Designing a minibinder against a response regulator receiver and ANTAR domain protein

The target is a response regulator receiver and ANTAR domain protein from Selenomonadales. Its site is a largely helical surface, where a small hydrophobic patch lies among many acidic side chains.

Target sequence: MKTLSILLAEDEILIRADMKEALEEAGHIVCAECDNGKKAIEQAKQMQPELAILDIMMPELNGLETAQMMHELNIPVIMVTANSQAKLIQRAEKVHVYGYIIKPVSEQNLLAAVQIAYARWAEMDCTSNELQKMQAALCAQKTISKARSLIQDRLGISAQEAHRRLSQEAMKRQMTLAALAEKILQQMTCKNK

Starting minibinder, 86 residues: SLRFVLRLFARFRASKRSRRRLIRVLRRYEIHASEGGGSVKIRFDPSGDSISVSIEISSKSEEVALRNFDSLSRYLSSFRERAKNE

Every structure and every change in binding described here comes from computation, not measurement.

The binder meets the site with two helices. On helix 1, Arg17, Arg21, Arg24 and Arg28 form salt bridges with target glutamates, while Val25, Tyr29 and His32 cover the patch around target Ile13, Leu14 and Ala17. Helix 2 contributes Leu72, Arg74, Tyr75 and Arg82. Each candidate carries mutations in the binder and is compared with the template, the best design so far.

1. Problem: Is the Phe9Tyr, Arg43Glu, Ser71Ala candidate a stronger binder than the starting design? Solution: Yes, it is predicted to be stronger, and it becomes the template. Positions 9 and 43 lie on strands and make no lasting target contact, while position 71 on helix 2 only grazes target Leu14 as either serine or alanine. Binder Arg28 now rests against target Ala17, but the mutated residues' own contacts do not explain the gain.

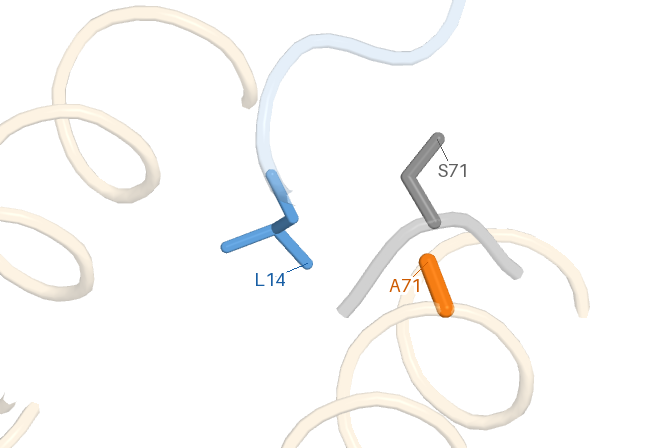
Ser71Ala beside target Leu14, with the old side chain in gray, the new one in orange and the target residue in blue. The close-ups each come from a single predicted structure, whose polar contacts are dashed; some don't hold up in repeat predictions, and the text doesn't count them.

2. Problem: Are Arg17Tyr, Tyr75Trp and Arg82Lys likely to harm binding? Solution: Yes, the predicted harm is large, and the candidate cannot be placed reliably on the target. In the template, Arg17 pairs with target Glu25 and Glu107, Tyr75 lies against target Leu14 and hydrogen-bonds to Asp18, and Arg82 pairs with that same aspartate. Losing a charge and enlarging a fitted ring could both hurt, though their effects cannot be separated.

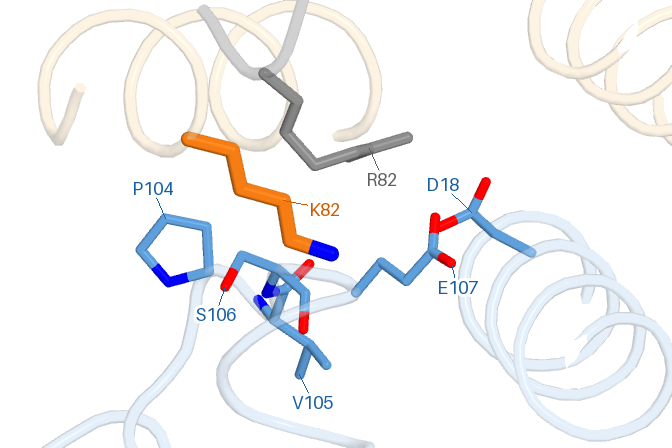
Arg82Lys, laid onto the template's pose, near target Asp18, Ser106 and Glu107.

3. Problem: What do Arg24Lys and Val25Met do to binding? Solution: Predicted binding is reduced. Lysine keeps the salt bridge from position 24 to target Glu21. Methionine at 25 still touches target Ala17 and Asp18 but trades Leu14 for Glu21, and binder Arg28 leaves target Ala17. Binder Arg21 gains a salt bridge to target Asp18, yet the longer methionine may fit the hydrophobic patch less well than compact valine.

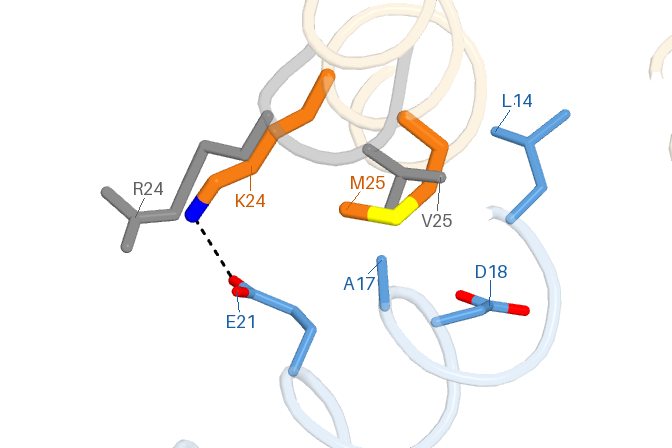
Val25Met and Arg24Lys with target Leu14, Ala17, Asp18 and Glu21.

4. Problem: Does the Arg17Lys, Arg24Asn, Arg28Glu candidate bind more strongly than the template? Solution: No, it is modelled as weaker. Lys17 keeps the salt bridge to target Glu107 but loses the one to Glu25, and Asn24 offers target Glu21 a hydrogen bond in place of a charge pair. Arg28, which pairs with target Glu33 in this template, gives way to an acid that would repel it. All of these plausibly weaken helix 1's attraction to an acidic surface.

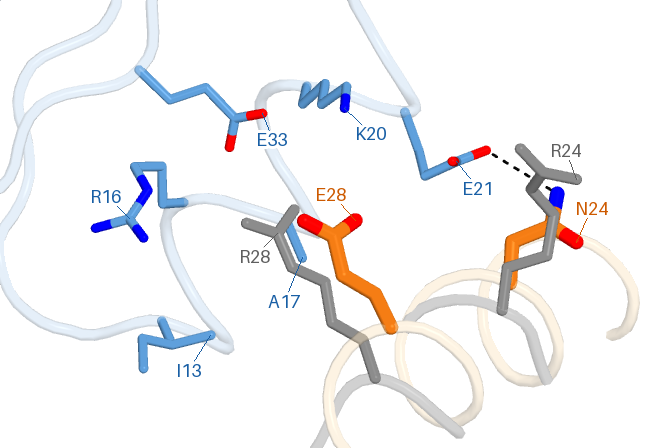
Arg28Glu and Arg24Asn with target Ala17, Glu21 and Glu33.

5. Problem: Should Arg21Tyr, Val25Trp and His32Trp be expected to hurt binding? Solution: Yes, severely, and no dependable bound arrangement is predicted. The template's Arg21 lies across target Glu21 and Ala22 while pairing with Glu25 and Glu107. Binder Val25 sits against target Leu14, Ala17 and Asp18, and binder His32 against target Ile13. Large rings along this face may crowd the helix, and tyrosine also removes a charge.

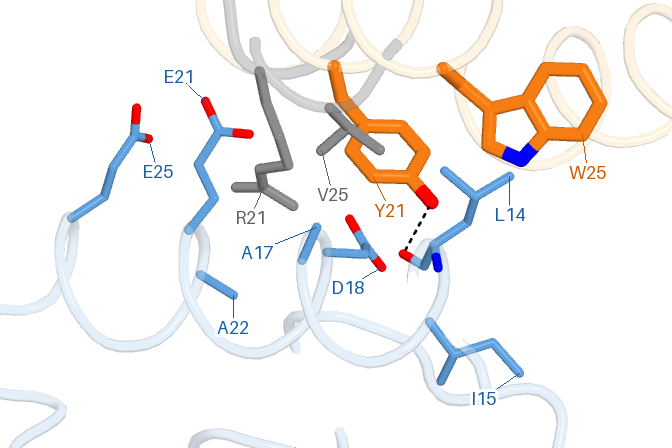
Arg21Tyr and Val25Trp with target Leu14, Ala17, Asp18, Glu21 and Glu25.

6. Problem: How does binding respond to Phe4Tyr, Lys16Ala and Arg28Lys? Solution: Computed binding falls. Position 4 on strand 1 and position 16 on helix 1 have no steady partner on the target. Lys28 pairs with target Glu21, giving up arginine's contacts with Ala17 and Glu33. That loss may matter, even though binder Arg21 and Arg24 gain salt bridges to target Asp18 and Glu25 respectively, but the other mutations could also contribute.

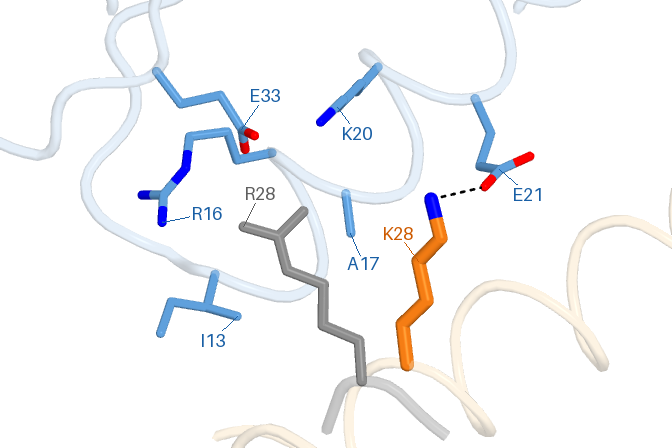
Arg28Lys with target Ala17, Lys20, Glu21 and Glu33.

7. Problem: Is the Val25Met, Arg74Leu candidate stronger than the template? Solution: No, it is predicted to be far weaker, and its position on the target is uncertain. Leucine cannot make the salt bridge that Arg74 on helix 2 forms with target Glu12, and methionine again replaces the valine on the hydrophobic patch. Candidate 3 lost less with the same methionine, which suggests a role for Arg74 without proving it.

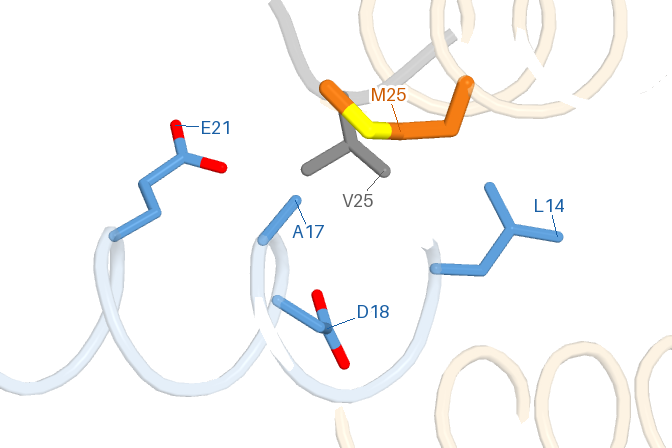
Val25Met with target Leu14, Ala17, Asp18 and Glu21.

8. Problem: Are Arg28Glu and Ile31Glu likely to be harmful? Solution: Yes, they are predicted to harm binding. Position 31 on helix 1 makes no lasting contact either way. Glu28 escapes the positive charges of target Arg16 and Lys20, but loses the contact with Ala17 and faces Glu33 with a like charge. Arginine's favorable contacts seem to outweigh its unfavorable neighbors.

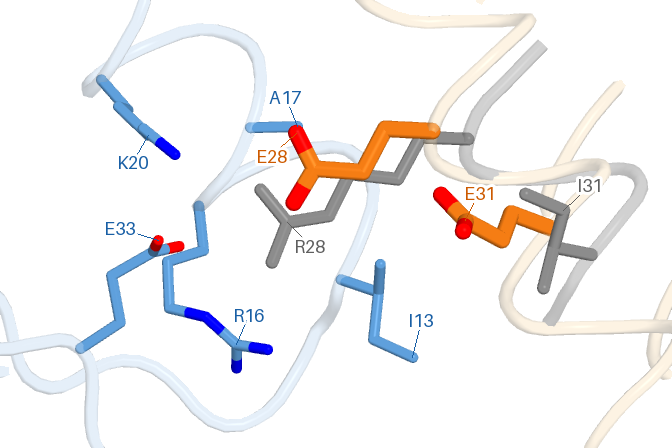
Arg28Glu and Ile31Glu with target Arg16, Ala17, Lys20 and Glu33.

9. Problem: What is the consequence of Ala10Val, Ser18Met and Arg67Glu? Solution: Predicted binding is enhanced, and this candidate becomes the template. The positions lie on strand 1, helix 1 and helix 2 respectively, and none steadily touches the target before or after. Binder Arg21 adds a salt bridge to target Asp18. The mutations may adjust how the binder presents its helices, but none can be credited individually.

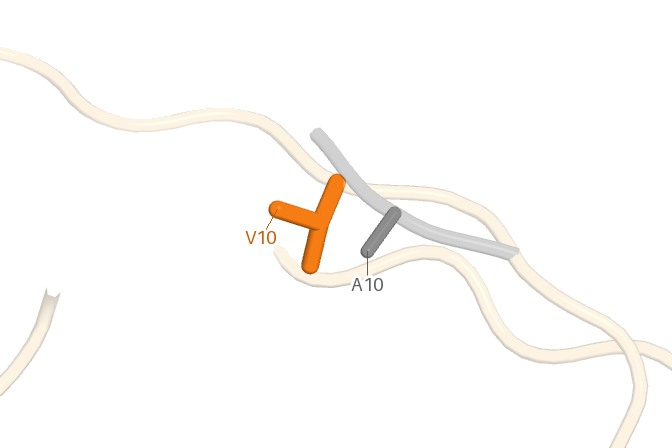
Ala10Val, with no target residue near enough to be drawn.

10. Problem: Do Arg17His, Arg28Lys and Arg82Pro make a stronger binder? Solution: No, it is computed to be much weaker. His17 reaches target Glu25 and Glu107 with hydrogen bonds instead of salt bridges, and Lys28 loses its hold on the target. Pro82 gives up the pairing with target Asp18 and may distort helix 2. Unmutated residues suffer too: binder Arg21 loses its bridge to target Glu25, and binder Val25 and Tyr29 slip off target Leu14 and Ile13 respectively.

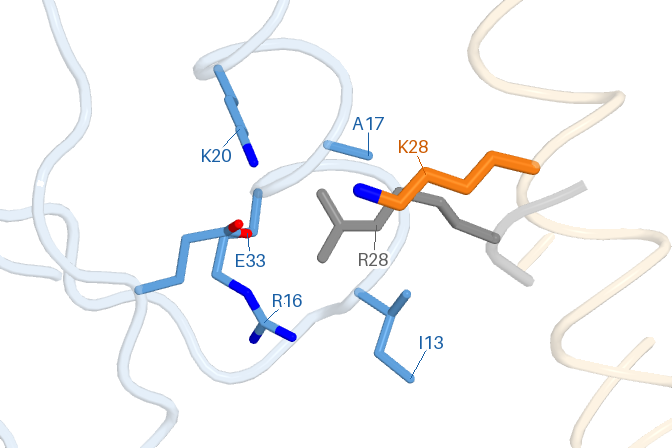
Arg28Lys with target Arg16, Ala17, Lys20 and Glu33.

11. Problem: Is combining Arg24Lys, Tyr29Trp and Arg82Tyr likely to impair binding? Solution: Yes, weaker binding is expected. Lys24 still pairs with target Glu21, and Trp29 still covers target Ile13 and Leu14. Tyr82 touches target Ser106 but replaces the salt bridge to Asp18 with a hydrogen bond, while binder Arg28 comes off target Ala17. The lost charge is one plausible cause, and the larger ring at 29 is another.

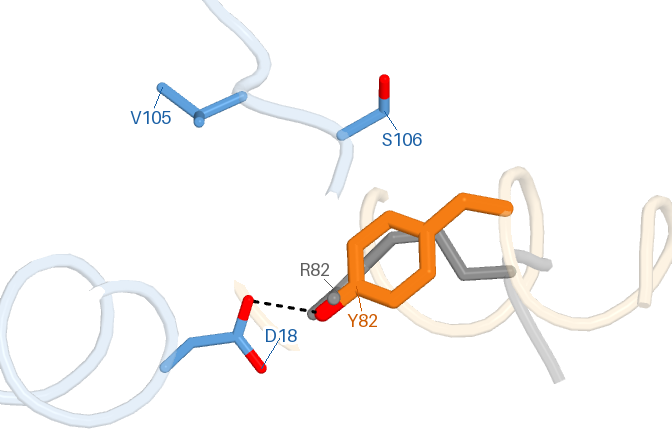
Arg82Tyr with target Asp18, Val105 and Ser106.

12. Problem: What happens to binding with Arg21His, Arg28Tyr and Arg82Phe? Solution: Modelled binding drops sharply, and no trustworthy complex emerges. In the template, Arg21 pairs with target Asp18, Glu25 and Glu107, Arg28 with target Glu33, and Arg82 with target Asp18. Largely neutral rings probably cannot replace this spread of positive charge.

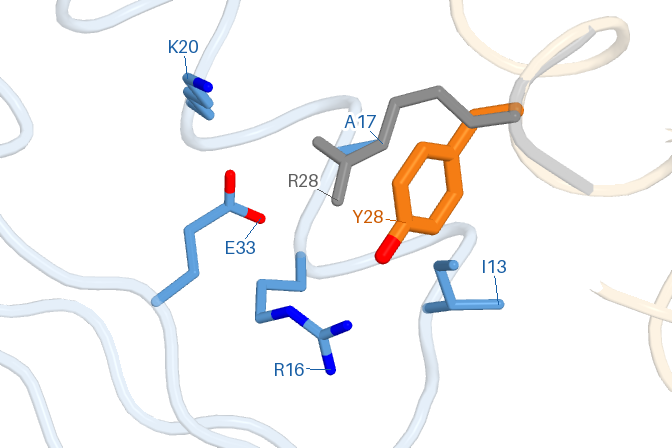
Arg28Tyr, laid onto the template's pose, with target Arg16, Ala17, Lys20 and Glu33.

13. Problem: Is the Arg17Tyr, Arg24His, Tyr75Lys candidate stronger than the template? Solution: No, it is predicted to be far weaker, with no reliable placement. The mutations remove arginines that pair with target Glu21, Glu25 and Glu107, along with the ring that lies on target Leu14 and Asp18. Lysine at 75 supplies a positive charge, but is probably a poor substitute for tyrosine's broad packing surface.

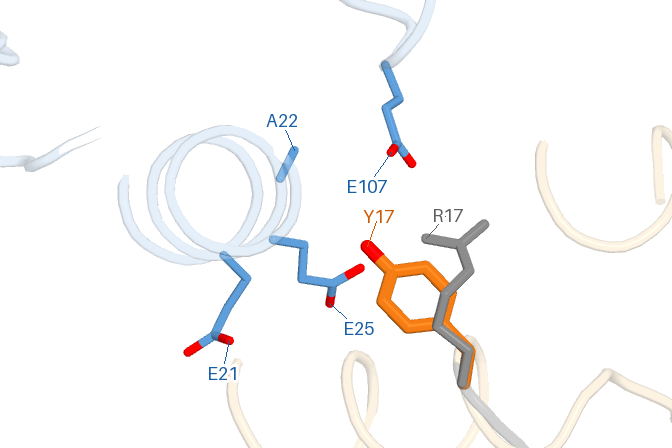
Arg17Tyr, laid onto the template's pose, with target Glu21, Ala22, Glu25 and Glu107.

14. Problem: Are Arg24Lys and Gly36Lys likely to harm binding? Solution: No, they are predicted to help, and the candidate becomes the template. Lys24 preserves both the packing and the salt bridge with target Glu21, while position 36 has no steady contact before or after. The contacts therefore leave the gain unexplained. Replacing glycine may stabilize helix 1, or the added charge may attract the acidic site from a distance.

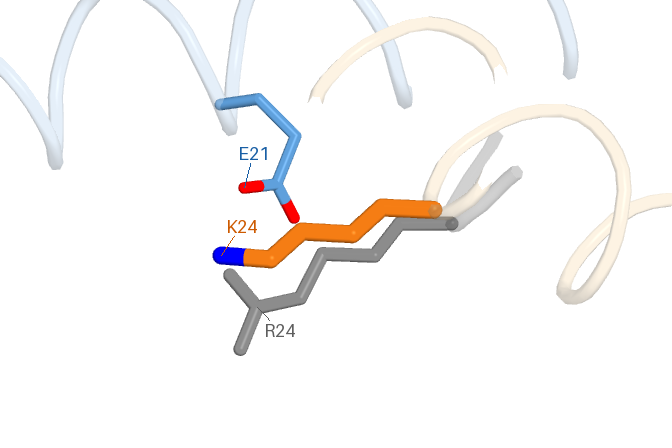
Arg24Lys with target Glu21.

15. Problem: How do Arg21Trp, Lys24His and Tyr29Phe affect binding? Solution: Predicted binding is greatly reduced. Trp21 packs broadly and hydrogen-bonds to target Asp18, but makes none of arginine's salt bridges. His24 likewise trades its charge pair with target Glu21 for a hydrogen bond, while Phe29 stays on target Ile13 and Leu14. The binder shifts, pulling its Val25 off target Leu14 and Asp18 and its Arg74 off target Glu12. Extra packing apparently does not repay the lost charge.

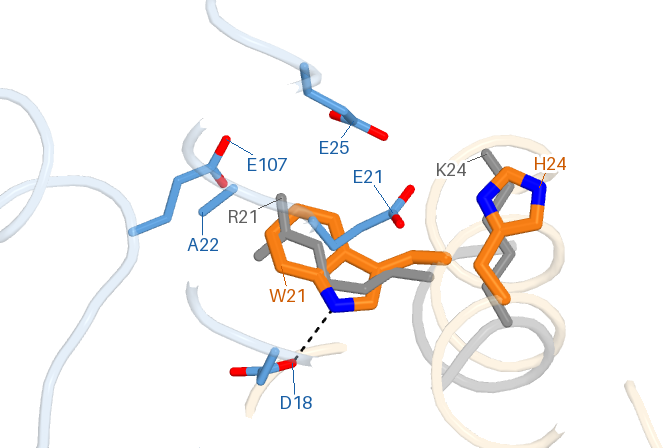
Arg21Trp and Lys24His with target Asp18, Glu21, Glu25 and Glu107.

The best design is candidate 14, which has a confidently modelled interface and is predicted to bind far better than the start. It carries Phe9Tyr, Arg43Glu and Ser71Ala from candidate 1, Ala10Val, Ser18Met and Arg67Glu from candidate 9, and its own Arg24Lys and Gly36Lys.

Final sequence: SLRFVLRLYVRFRASKRMRRRLIKVLRRYEIHASEKGGSVKIEFDPSGDSISVSIEISSKSEEVALENFDALSRYLSSFRERAKNE

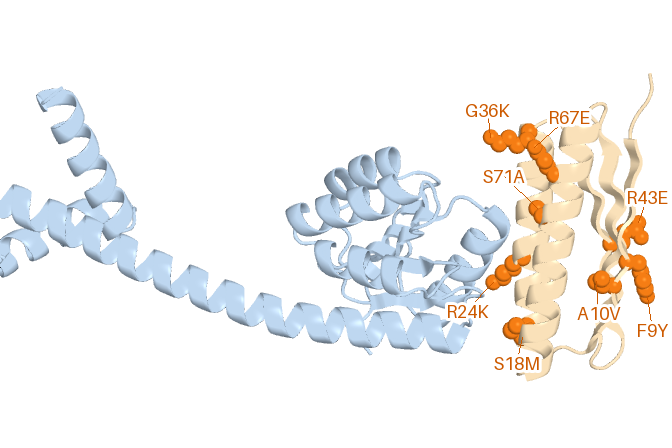
The final complex, with the target in pale blue, the binder in pale orange and the side chains that differ from the start as orange spheres.

For this target, the predictions favor long, positive side chains facing the acids. Binder Arg17 and Arg21 share target Glu25 and Glu107, binder Arg21 and Arg82 meet target Asp18, binder Arg28 reaches target Glu33, and binder Arg74 pairs with target Glu12. At binder position 24, either lysine or arginine can pair with target Glu21.

They also favor keeping the fit over the patch around target Ile13 and Leu14: on the binder, a compact valine at 25, rings at 29, 32 and 75, and leucine at 72, which no candidate varies. The predicted gains come from candidates that preserve this interface and mostly change residues outside it. Since mutations always arrive in groups, lessons about single positions remain inferences, but the predictions argue against neutral replacements for the interface's positive charges, an acid at 28, bulk at 25 and proline at 82.